The target is the BH3125 protein from Bacillales.

Target sequence: MKVSSKGEYCLRALIILAKQPERRFTVHELSKHTLVPPPYLEKLLSQLRVLSYITSKRGKGGGYQLSRDARDISMGEVIRQLEGPLAPMSCVSVTSYQSCELEQGCLLKPLWGLVRDTVANVLDQTTLADLIENKLGQRKVK

Starting minibinder sequence: GELSPEEDKYISKFSPEDKAEMLEIYEAYGGPKQTDEQMPKMFAELPEHLKAAYMAASKKLDEEAQ

A model of the two together, with the target as the first chain:
């Protein structure tokens, strides 16, 4: 799993929107809060809209708004939609599994499986609401 | 080459000098064939006056939507 600038910037935008879920934000306002340049931010917002995380409205009073309850948006879901599989290797990917020639008796596959499961457990148990309520400091990774 | 609709509406608000400079940078980063990897690199490497021009353009677009 790798978080790109695209992934980070999308998460910044989602956090801003989730803090005031009833408010619409313009591209200019979101750019100021996220420090993402407006035309790049527009491209990212378009992707978030296609994925149904946000809606938009044109005209006076328009802008972007979170479309789903932040308690229902898991970070594991968001990362898979934006970055792809959580697994470090395809041989342990749950969503994009690919075998390799050494899979029988492979001593590395159990290592990468543990890494994948640990990451997935953390991300799948973390919602956007948990982020904006600052709850992660009280969790233990198993 | 041609700008995307998102880039064109911002750059149309630039001074002629800033617009010419931005178009040269855009072409250097792939122009119409720009990849998903090139776009964030281009924006990260912009001179500060062009970053400011984008922010000013975004503010003008907000004012026009009033």
């Amino acid at each position: 799993m790798k978080v790109s600038s695209k992934g980070e910037y999308c998460l910044r935008a989602l956090i801003i929107l989730a803090k005031q879920p009833e408010r619409r934000f313009t591209v200019h306002e979101l750019s100021k809060h996220t420090l993402v340049p407006p035309p790049y931010l527009e491209k990212l917002l378009s992707q978030l809209r296609v994925l149904s995380y946000i809606t938009s409205k044109r005209g006076k009073g328009g802008g972007y708004q979170l479309s789903r309850d932040a308690r229902d948006i898991s970070m594991g879901e968001v990362i898979r939609q934006l970055e792809g599989p959580l697994a470090p290797m395809s041989c342990v990917s749950v969503t994009s599994y690919q075998s390799c020639e050494l899979e029988q008796g492979c001593l590395l596959k159990p290592l990468w499986g543990l890494v994948r499961d640990t990451v997935a457990n953390v991300l799948d148990q973390t919602t956007l609401a948990d982020l904006i309520e600052n709850k992660l400091g009280q969790r233990k990774v198993k | 080459g041609e700008l995307s609709p998102e880039e064109d509406k911002y750059i149309s608000k630039f001074s002629p000098e800033d617009k010419a400079e931005m178009l040269e940078i855009y072409e250097a980063y792939g122009g119409p064939k720009q990849t998903d990897e090139q776009m964030p690199k281009m924006f990260a490497e912009l001179p500060e006056h062009l970053k400011a021009a984008y922010m000013a353009a975004s503010k003008k677009l907000d004012e026009e939507a009033q």

All structures and binding outcomes described here are computed predictions rather than measurements.

## Round 1: Met55 and Lys59

The starting design, our first incumbent, receives p.Met55Lys/p.Lys59Leu in helix 4. Met55 rests against the target's Ser31, Lys32 and Pro38, and Lys59 against its His28. Predicted affinity falls. Leu59 still meets His28, but Lys55 leaves the methionine's partners and only grazes His28. Lost packing, perhaps with repulsion from target Lys32, is a likely cause.

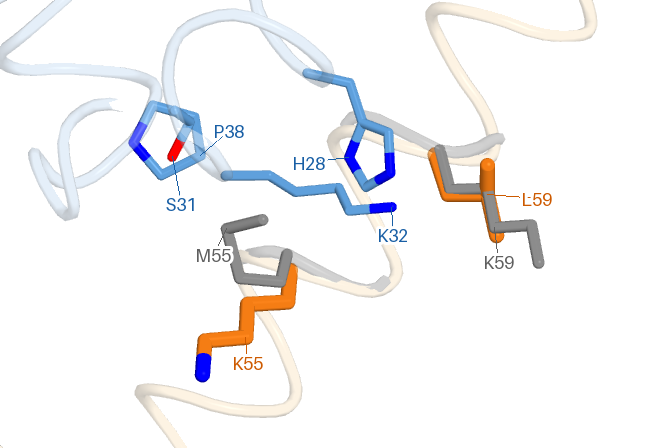
Mutations p.Met55Lys/p.Lys59Leu, with old side chains gray, new ones orange, and target His28, Ser31, Lys32 and Pro38 blue. These views use one predicted model apiece and draw its polar contacts as dashes; the description keeps to bonds found in a majority of the models.

## Round 2: Lys59

Next, p.Lys59Leu alone replaces the lysine lying against target His28. It is predicted to be harmless but no improvement, so the incumbent stays. Leucine makes the same contact, suggesting that the charge is dispensable and that the previous loss comes from position 55.

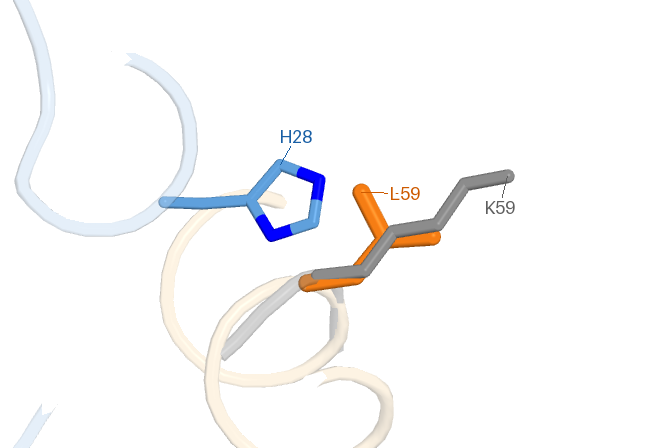
Mutation p.Lys59Leu beside target His28.

## Round 3: Lys9 and Met55

In p.Lys9Tyr/p.Met55His, aromatic rings replace a helix 1 lysine, salt-bridged to target Glu42, and the methionine covering target Ser31, Lys32 and Pro38. The result is a large predicted loss. The variant cannot be placed reliably on the target. Tyrosine cannot form a salt bridge and histidine is more polar than methionine, so either could contribute.

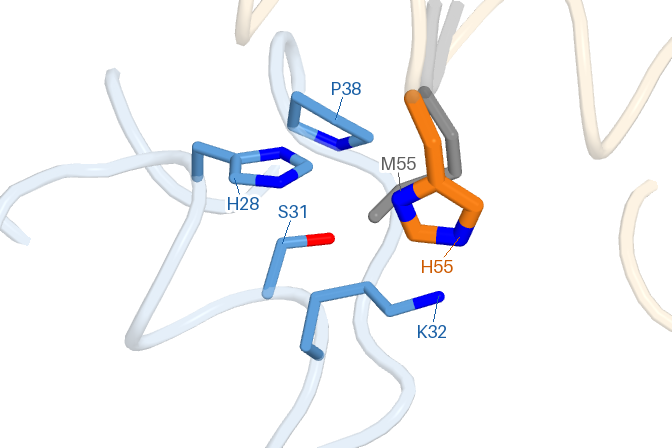
Mutation p.Met55His with target His28, Ser31, Lys32 and Pro38.

## Round 4: Tyr54 and Lys59

The pair p.Tyr54Phe/p.Lys59Leu alters helix 4 residues that touch target Pro39 and His28, respectively. This variant is expected to be a stronger binder and becomes the incumbent. Both contacts persist, and binder Met55 gains a backbone hydrogen bond with His28. Since Leu59 alone is neutral, Phe54 probably makes the difference, perhaps because a ring without a hydroxyl better suits the nonpolar proline.

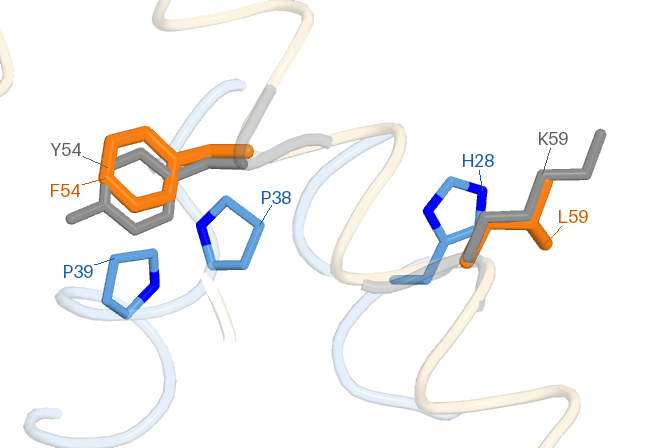
Mutations p.Tyr54Phe/p.Lys59Leu with target His28, Pro38 and Pro39.

## Round 5: Ser58 and Gln66

Binder Ser58 hydrogen-bonds to target His28 and nestles against it and Pro38, while the binder's terminal Gln66 brushes target Lys60 and Gly61. With p.Ser58Ala/p.Gln66Glu, predicted affinity falls sharply. Ala58 keeps the packing, but His28 loses its hydrogen bonds with binder positions 58 and 55. Glu66 remains peripheral, making the missing hydroxyl the likelier, though unproven, cause.

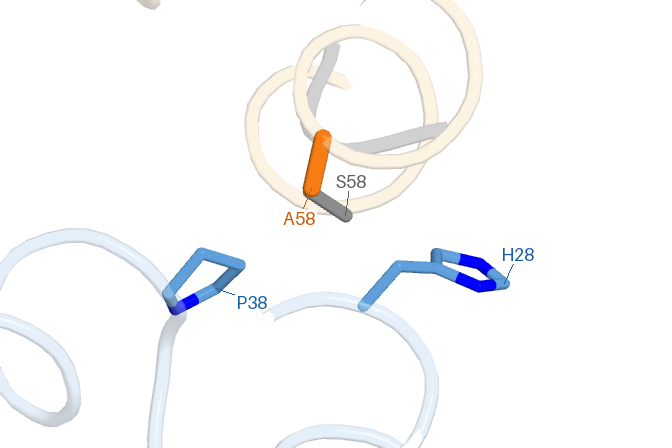
Mutation p.Ser58Ala beside target His28 and Pro38.

## Round 6: Leu59 and Asp62

Here p.Leu59Ala/p.Asp62Lys shortens the leucine on target His28 and reverses the charge of the aspartate hydrogen-bonded to target Thr26. The pair is predicted to be very damaging. The binder sits differently, and neither new residue holds a steady contact. Lysine's side chain cannot accept a hydrogen bond as aspartate does, and alanine offers little surface, so helix 4 may lose its anchorage.

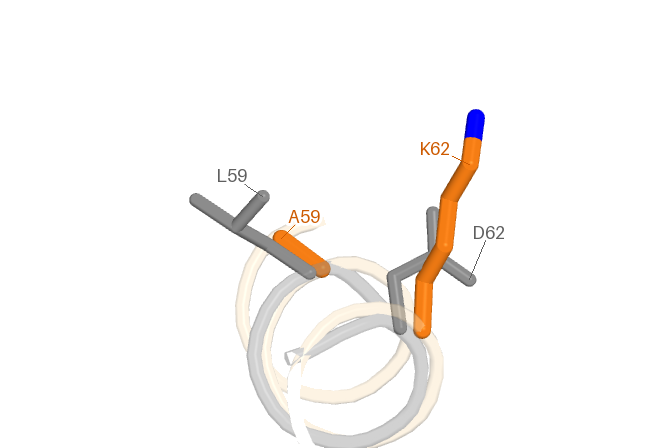
Mutations p.Leu59Ala/p.Asp62Lys, with the old binder superimposed on the new pose.

## Round 7: Met55 and Leu59

The mutations p.Met55Leu/p.Leu59Asp replace the methionine on target Ser31, Lys32 and Pro38 and the leucine on target His28. A much weaker binder is expected. Both new residues touch His28 and make backbone hydrogen bonds with it, but Leu55 misses Pro38. Branched leucine may lack methionine's reach, and a charged aspartate may be costly to shield from water.

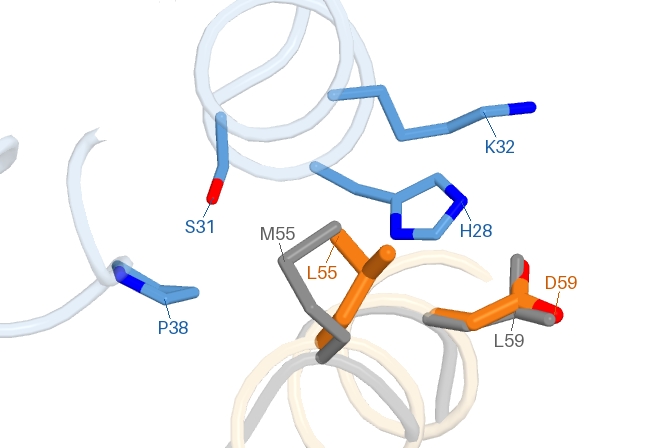
Mutations p.Met55Leu/p.Leu59Asp with target His28, Ser31, Lys32 and Pro38.

## Round 8: Lys9 and Phe54

Binder Lys9 pairs with target Glu42, and binder Phe54 leans on target Pro39. Changing them through p.Lys9Gly/p.Phe54Ile is predicted to be very harmful. No dependable arrangement of the complex emerges. Glycine removes the charge and tends to loosen helices, while isoleucine lacks a flat face for proline; either might matter.

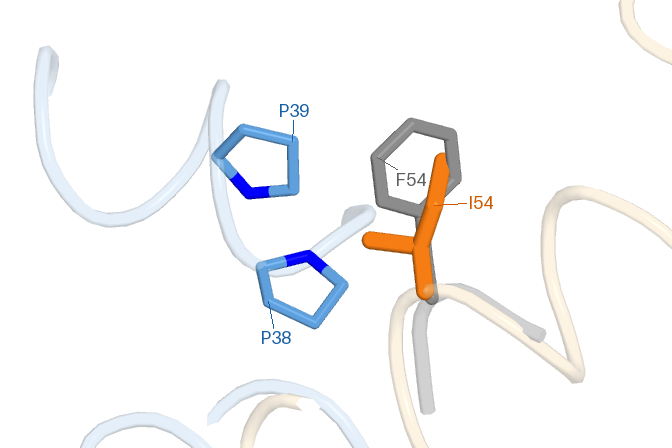
Mutation p.Phe54Ile, overlaid on the earlier pose, with target Pro38 and Pro39.

## Round 9: Pro40

In helix 3, p.Pro40Leu replaces a proline that touches target Tyr40. Predicted affinity rises, and the incumbent now carries Leu40. The leucine reaches both target Tyr9 and Tyr40, and binder Asp36 settles against Tyr40 as binder Phe43 leaves it. A longer nonpolar side chain probably covers the two rings better.

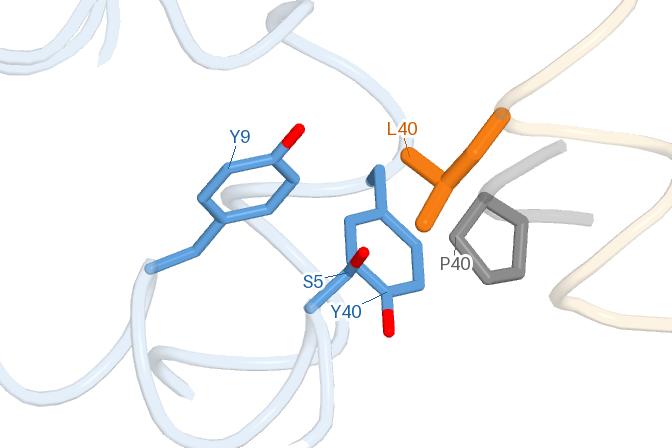
Mutation p.Pro40Leu with target Ser5, Tyr9 and Tyr40.

## Round 10: Glu6 and Leu40

The pair p.Glu6Ile/p.Leu40Ile changes a helix 1 glutamate lying on target Pro39 and the leucine spanning target Tyr9 and Tyr40. It is predicted to be tolerated, without gain, and is not kept. Ile6 adds contact with target Glu42, Ile40 trades Tyr9 for target Ser5, and binder Asp36 leaves Tyr40. These shifts may cancel, or each may matter little.

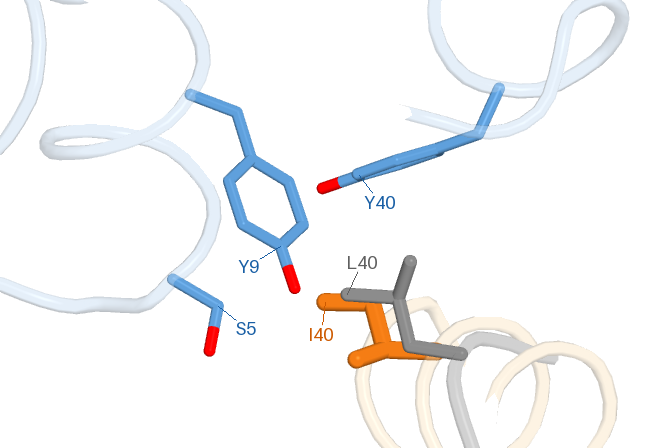
Mutation p.Leu40Ile with target Ser5, Tyr9 and Tyr40.

## Round 11: Leu40 and Met55

With p.Leu40Trp/p.Met55Leu, the residue on target Tyr9 and Tyr40 grows, and the one on target Ser31, Lys32 and Pro38 becomes branched. The predicted loss is large. Trp40 keeps both tyrosines and even hydrogen-bonds to target Ser5, but Leu55 again misses Pro38. The echo of round 7 casts suspicion on Leu55, although tryptophan's bulk could also be costly.

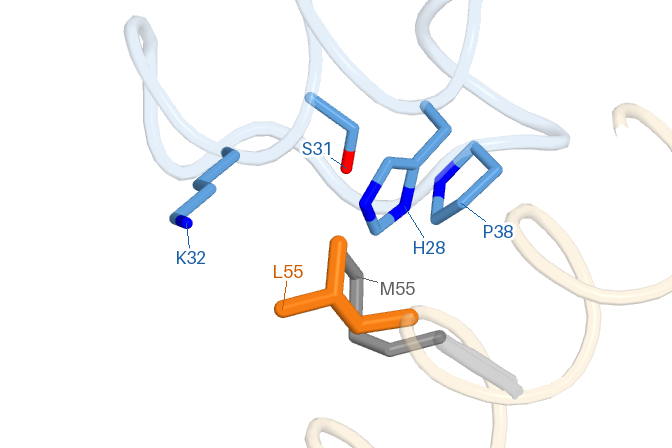
Mutation p.Met55Leu with target His28, Ser31, Lys32 and Pro38.

## Round 12: Glu6 and Glu7

Binder Glu6 lies on target Pro39, which binder Glu7 only skims. Replacing both through p.Glu6Ile/p.Glu7Met is predicted to be advantageous, giving a new incumbent. Ile6 touches target Pro39 and Lys43, while Met7 remains marginal. Nonpolar side chains may suit the proline, and less negative charge may help near target Glu42, but neither mutation is tested alone.

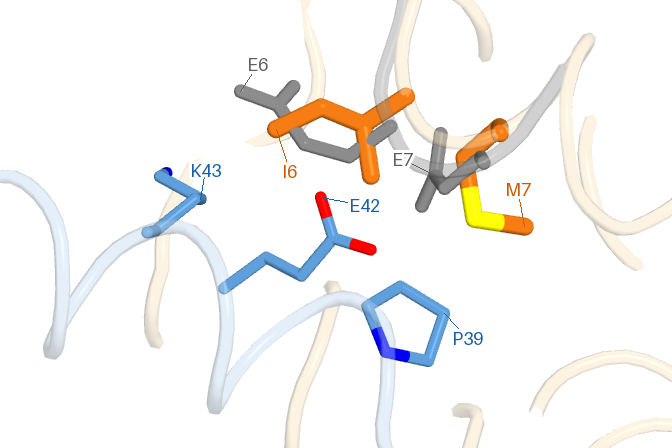
Mutations p.Glu6Ile/p.Glu7Met with target Pro39, Glu42 and Lys43.

## Round 13: Asp36 and Asp62

Two aspartates change in p.Asp36Arg/p.Asp62Phe. Asp36 touches target Tyr40 and forms a salt bridge with target Lys43; Asp62 hydrogen-bonds to the target's Thr26 and His28 backbone. Predicted affinity drops steeply. The binder shifts position, and neither replacement finds a stable partner. Arginine may be repelled by Lys43, and a phenyl ring cannot reproduce those hydrogen bonds.

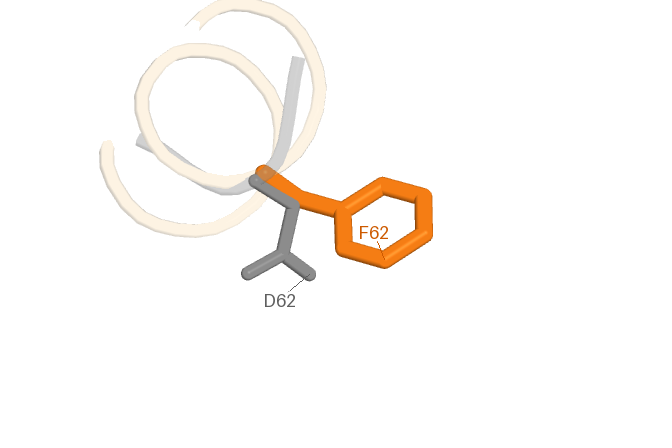
Mutation p.Asp62Phe, with the old binder superimposed on the new pose.

## Round 14: Tyr10

Binder Tyr10 lies across target Pro38, Pro39 and Glu42, hydrogen-bonding to the last. Removing its hydroxyl with p.Tyr10Phe is predicted to be highly damaging. The binder's placement becomes uncertain, suggesting that the bond to Glu42 is an anchor. Compare round 4: the same substitution there involves a tyrosine with no hydrogen bond to the target.

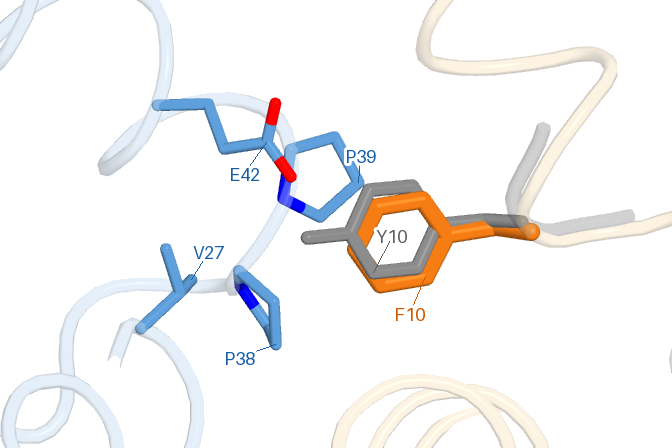
Mutation p.Tyr10Phe, overlaid on the earlier pose, with target Val27, Pro38, Pro39 and Glu42.

## Round 15: Phe43 and Ser58

The pair p.Phe43Tyr/p.Ser58Leu alters the ring on target Pro37 and Pro39 and the serine bonded to target His28. The variant is expected to be a far weaker binder. Tyr43 exchanges Pro39 for target Pro38, and Leu58 reaches target Val27, but His28 loses its hydrogen bonds with binder positions 55 and 58. Packing against target Ser31 and Thr26 also disappears, as though leucine wedges helix 4 away, though Tyr43 may share responsibility.

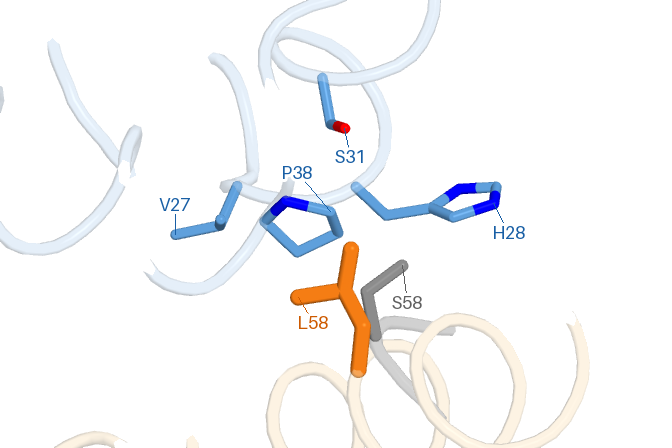
Mutation p.Ser58Leu with target Val27, His28, Ser31 and Pro38.

## Round 16: Asp36

Alone, p.Asp36Ser replaces the aspartate that meets target Tyr40 and Lys43. A large predicted loss follows, with no trustworthy placement of the binder. Short, neutral serine cannot form the salt bridge, so the negative charge appears important, consistent with round 13.

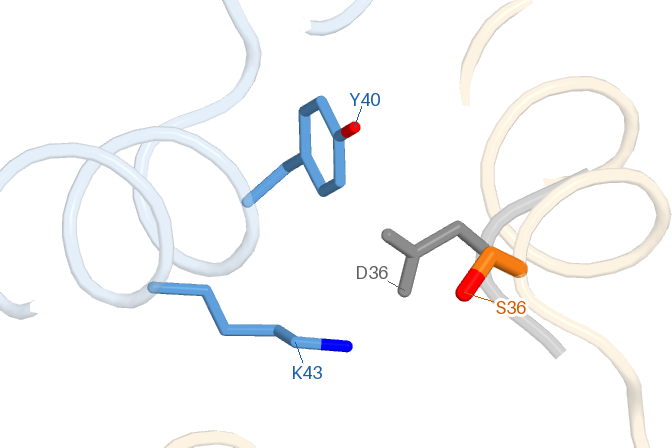
Mutation p.Asp36Ser, overlaid on the earlier pose, with target Tyr40 and Lys43.

## Round 17: Ser58 and Asp62

In p.Ser58Ala/p.Asp62Phe, nonpolar side chains replace two that hydrogen-bond to target His28 and Thr26. This is predicted to be severely harmful. The geometry of the complex is unresolved, but the result fits rounds 5, 6, 13 and 15 in suggesting that this patch needs polar partners.

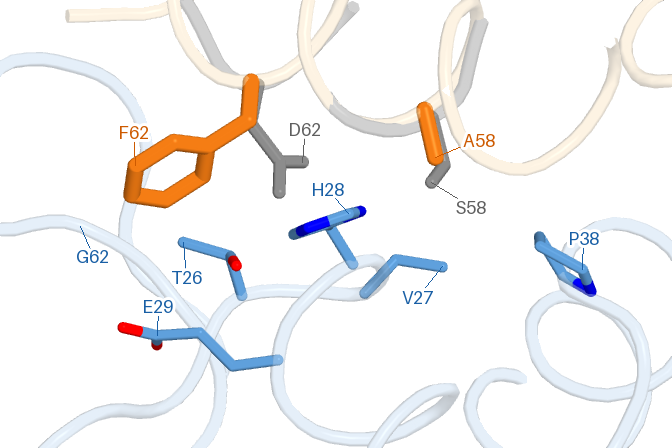
Mutations p.Ser58Ala/p.Asp62Phe, overlaid on the earlier pose, with target Thr26, Val27, His28, Glu29, Pro38 and Gly62.

## What the predictions favor

The best design is the incumbent from round 12, carrying p.Glu6Ile/p.Glu7Met/p.Pro40Leu/p.Tyr54Phe/p.Lys59Leu. Its interface is modelled with confidence, and it is expected to be a much stronger binder than the starting design.

Final sequence: GELSPIMDKYISKFSPEDKAEMLEIYEAYGGPKQTDEQMLKMFAELPEHLKAAFMAASLKLDEEAQ

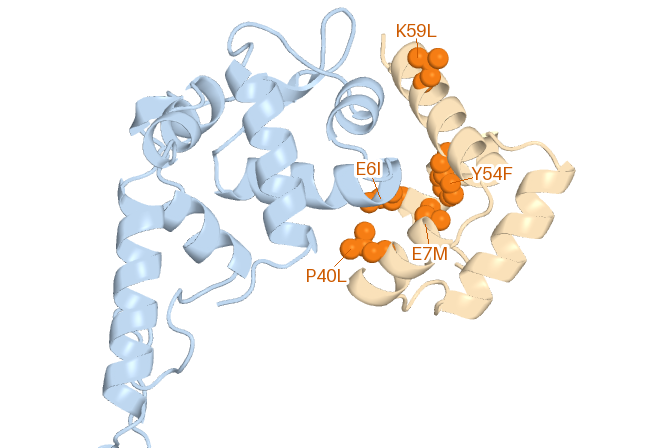
The final complex, with the target pale blue, the binder pale orange and mutated side chains as orange spheres.

The predictions favor nonpolar cover for the target's Pro37, Pro38 and Pro39, supplied by binder Ile6, Met39, Phe43, Phe54 and the long, unbranched Met55. Leucine at binder position 40 suits target Tyr9 and Tyr40, while position 59 accepts lysine or leucine.

They also favor keeping the binder's polar anchors: Lys9 and the Tyr10 hydroxyl for target Glu42, Asp36 for target Lys43, and small Ser58 together with Asp62 for target His28 and Thr26. Single mutations support Tyr10 and Asp36; the other anchors are inferred from pairs. The changes to avoid, on these predictions, are stripping those hydrogen-bonding groups, reversing the aspartates' charges, crowding position 58, and exchanging Met55 for a charged, polar or branched residue.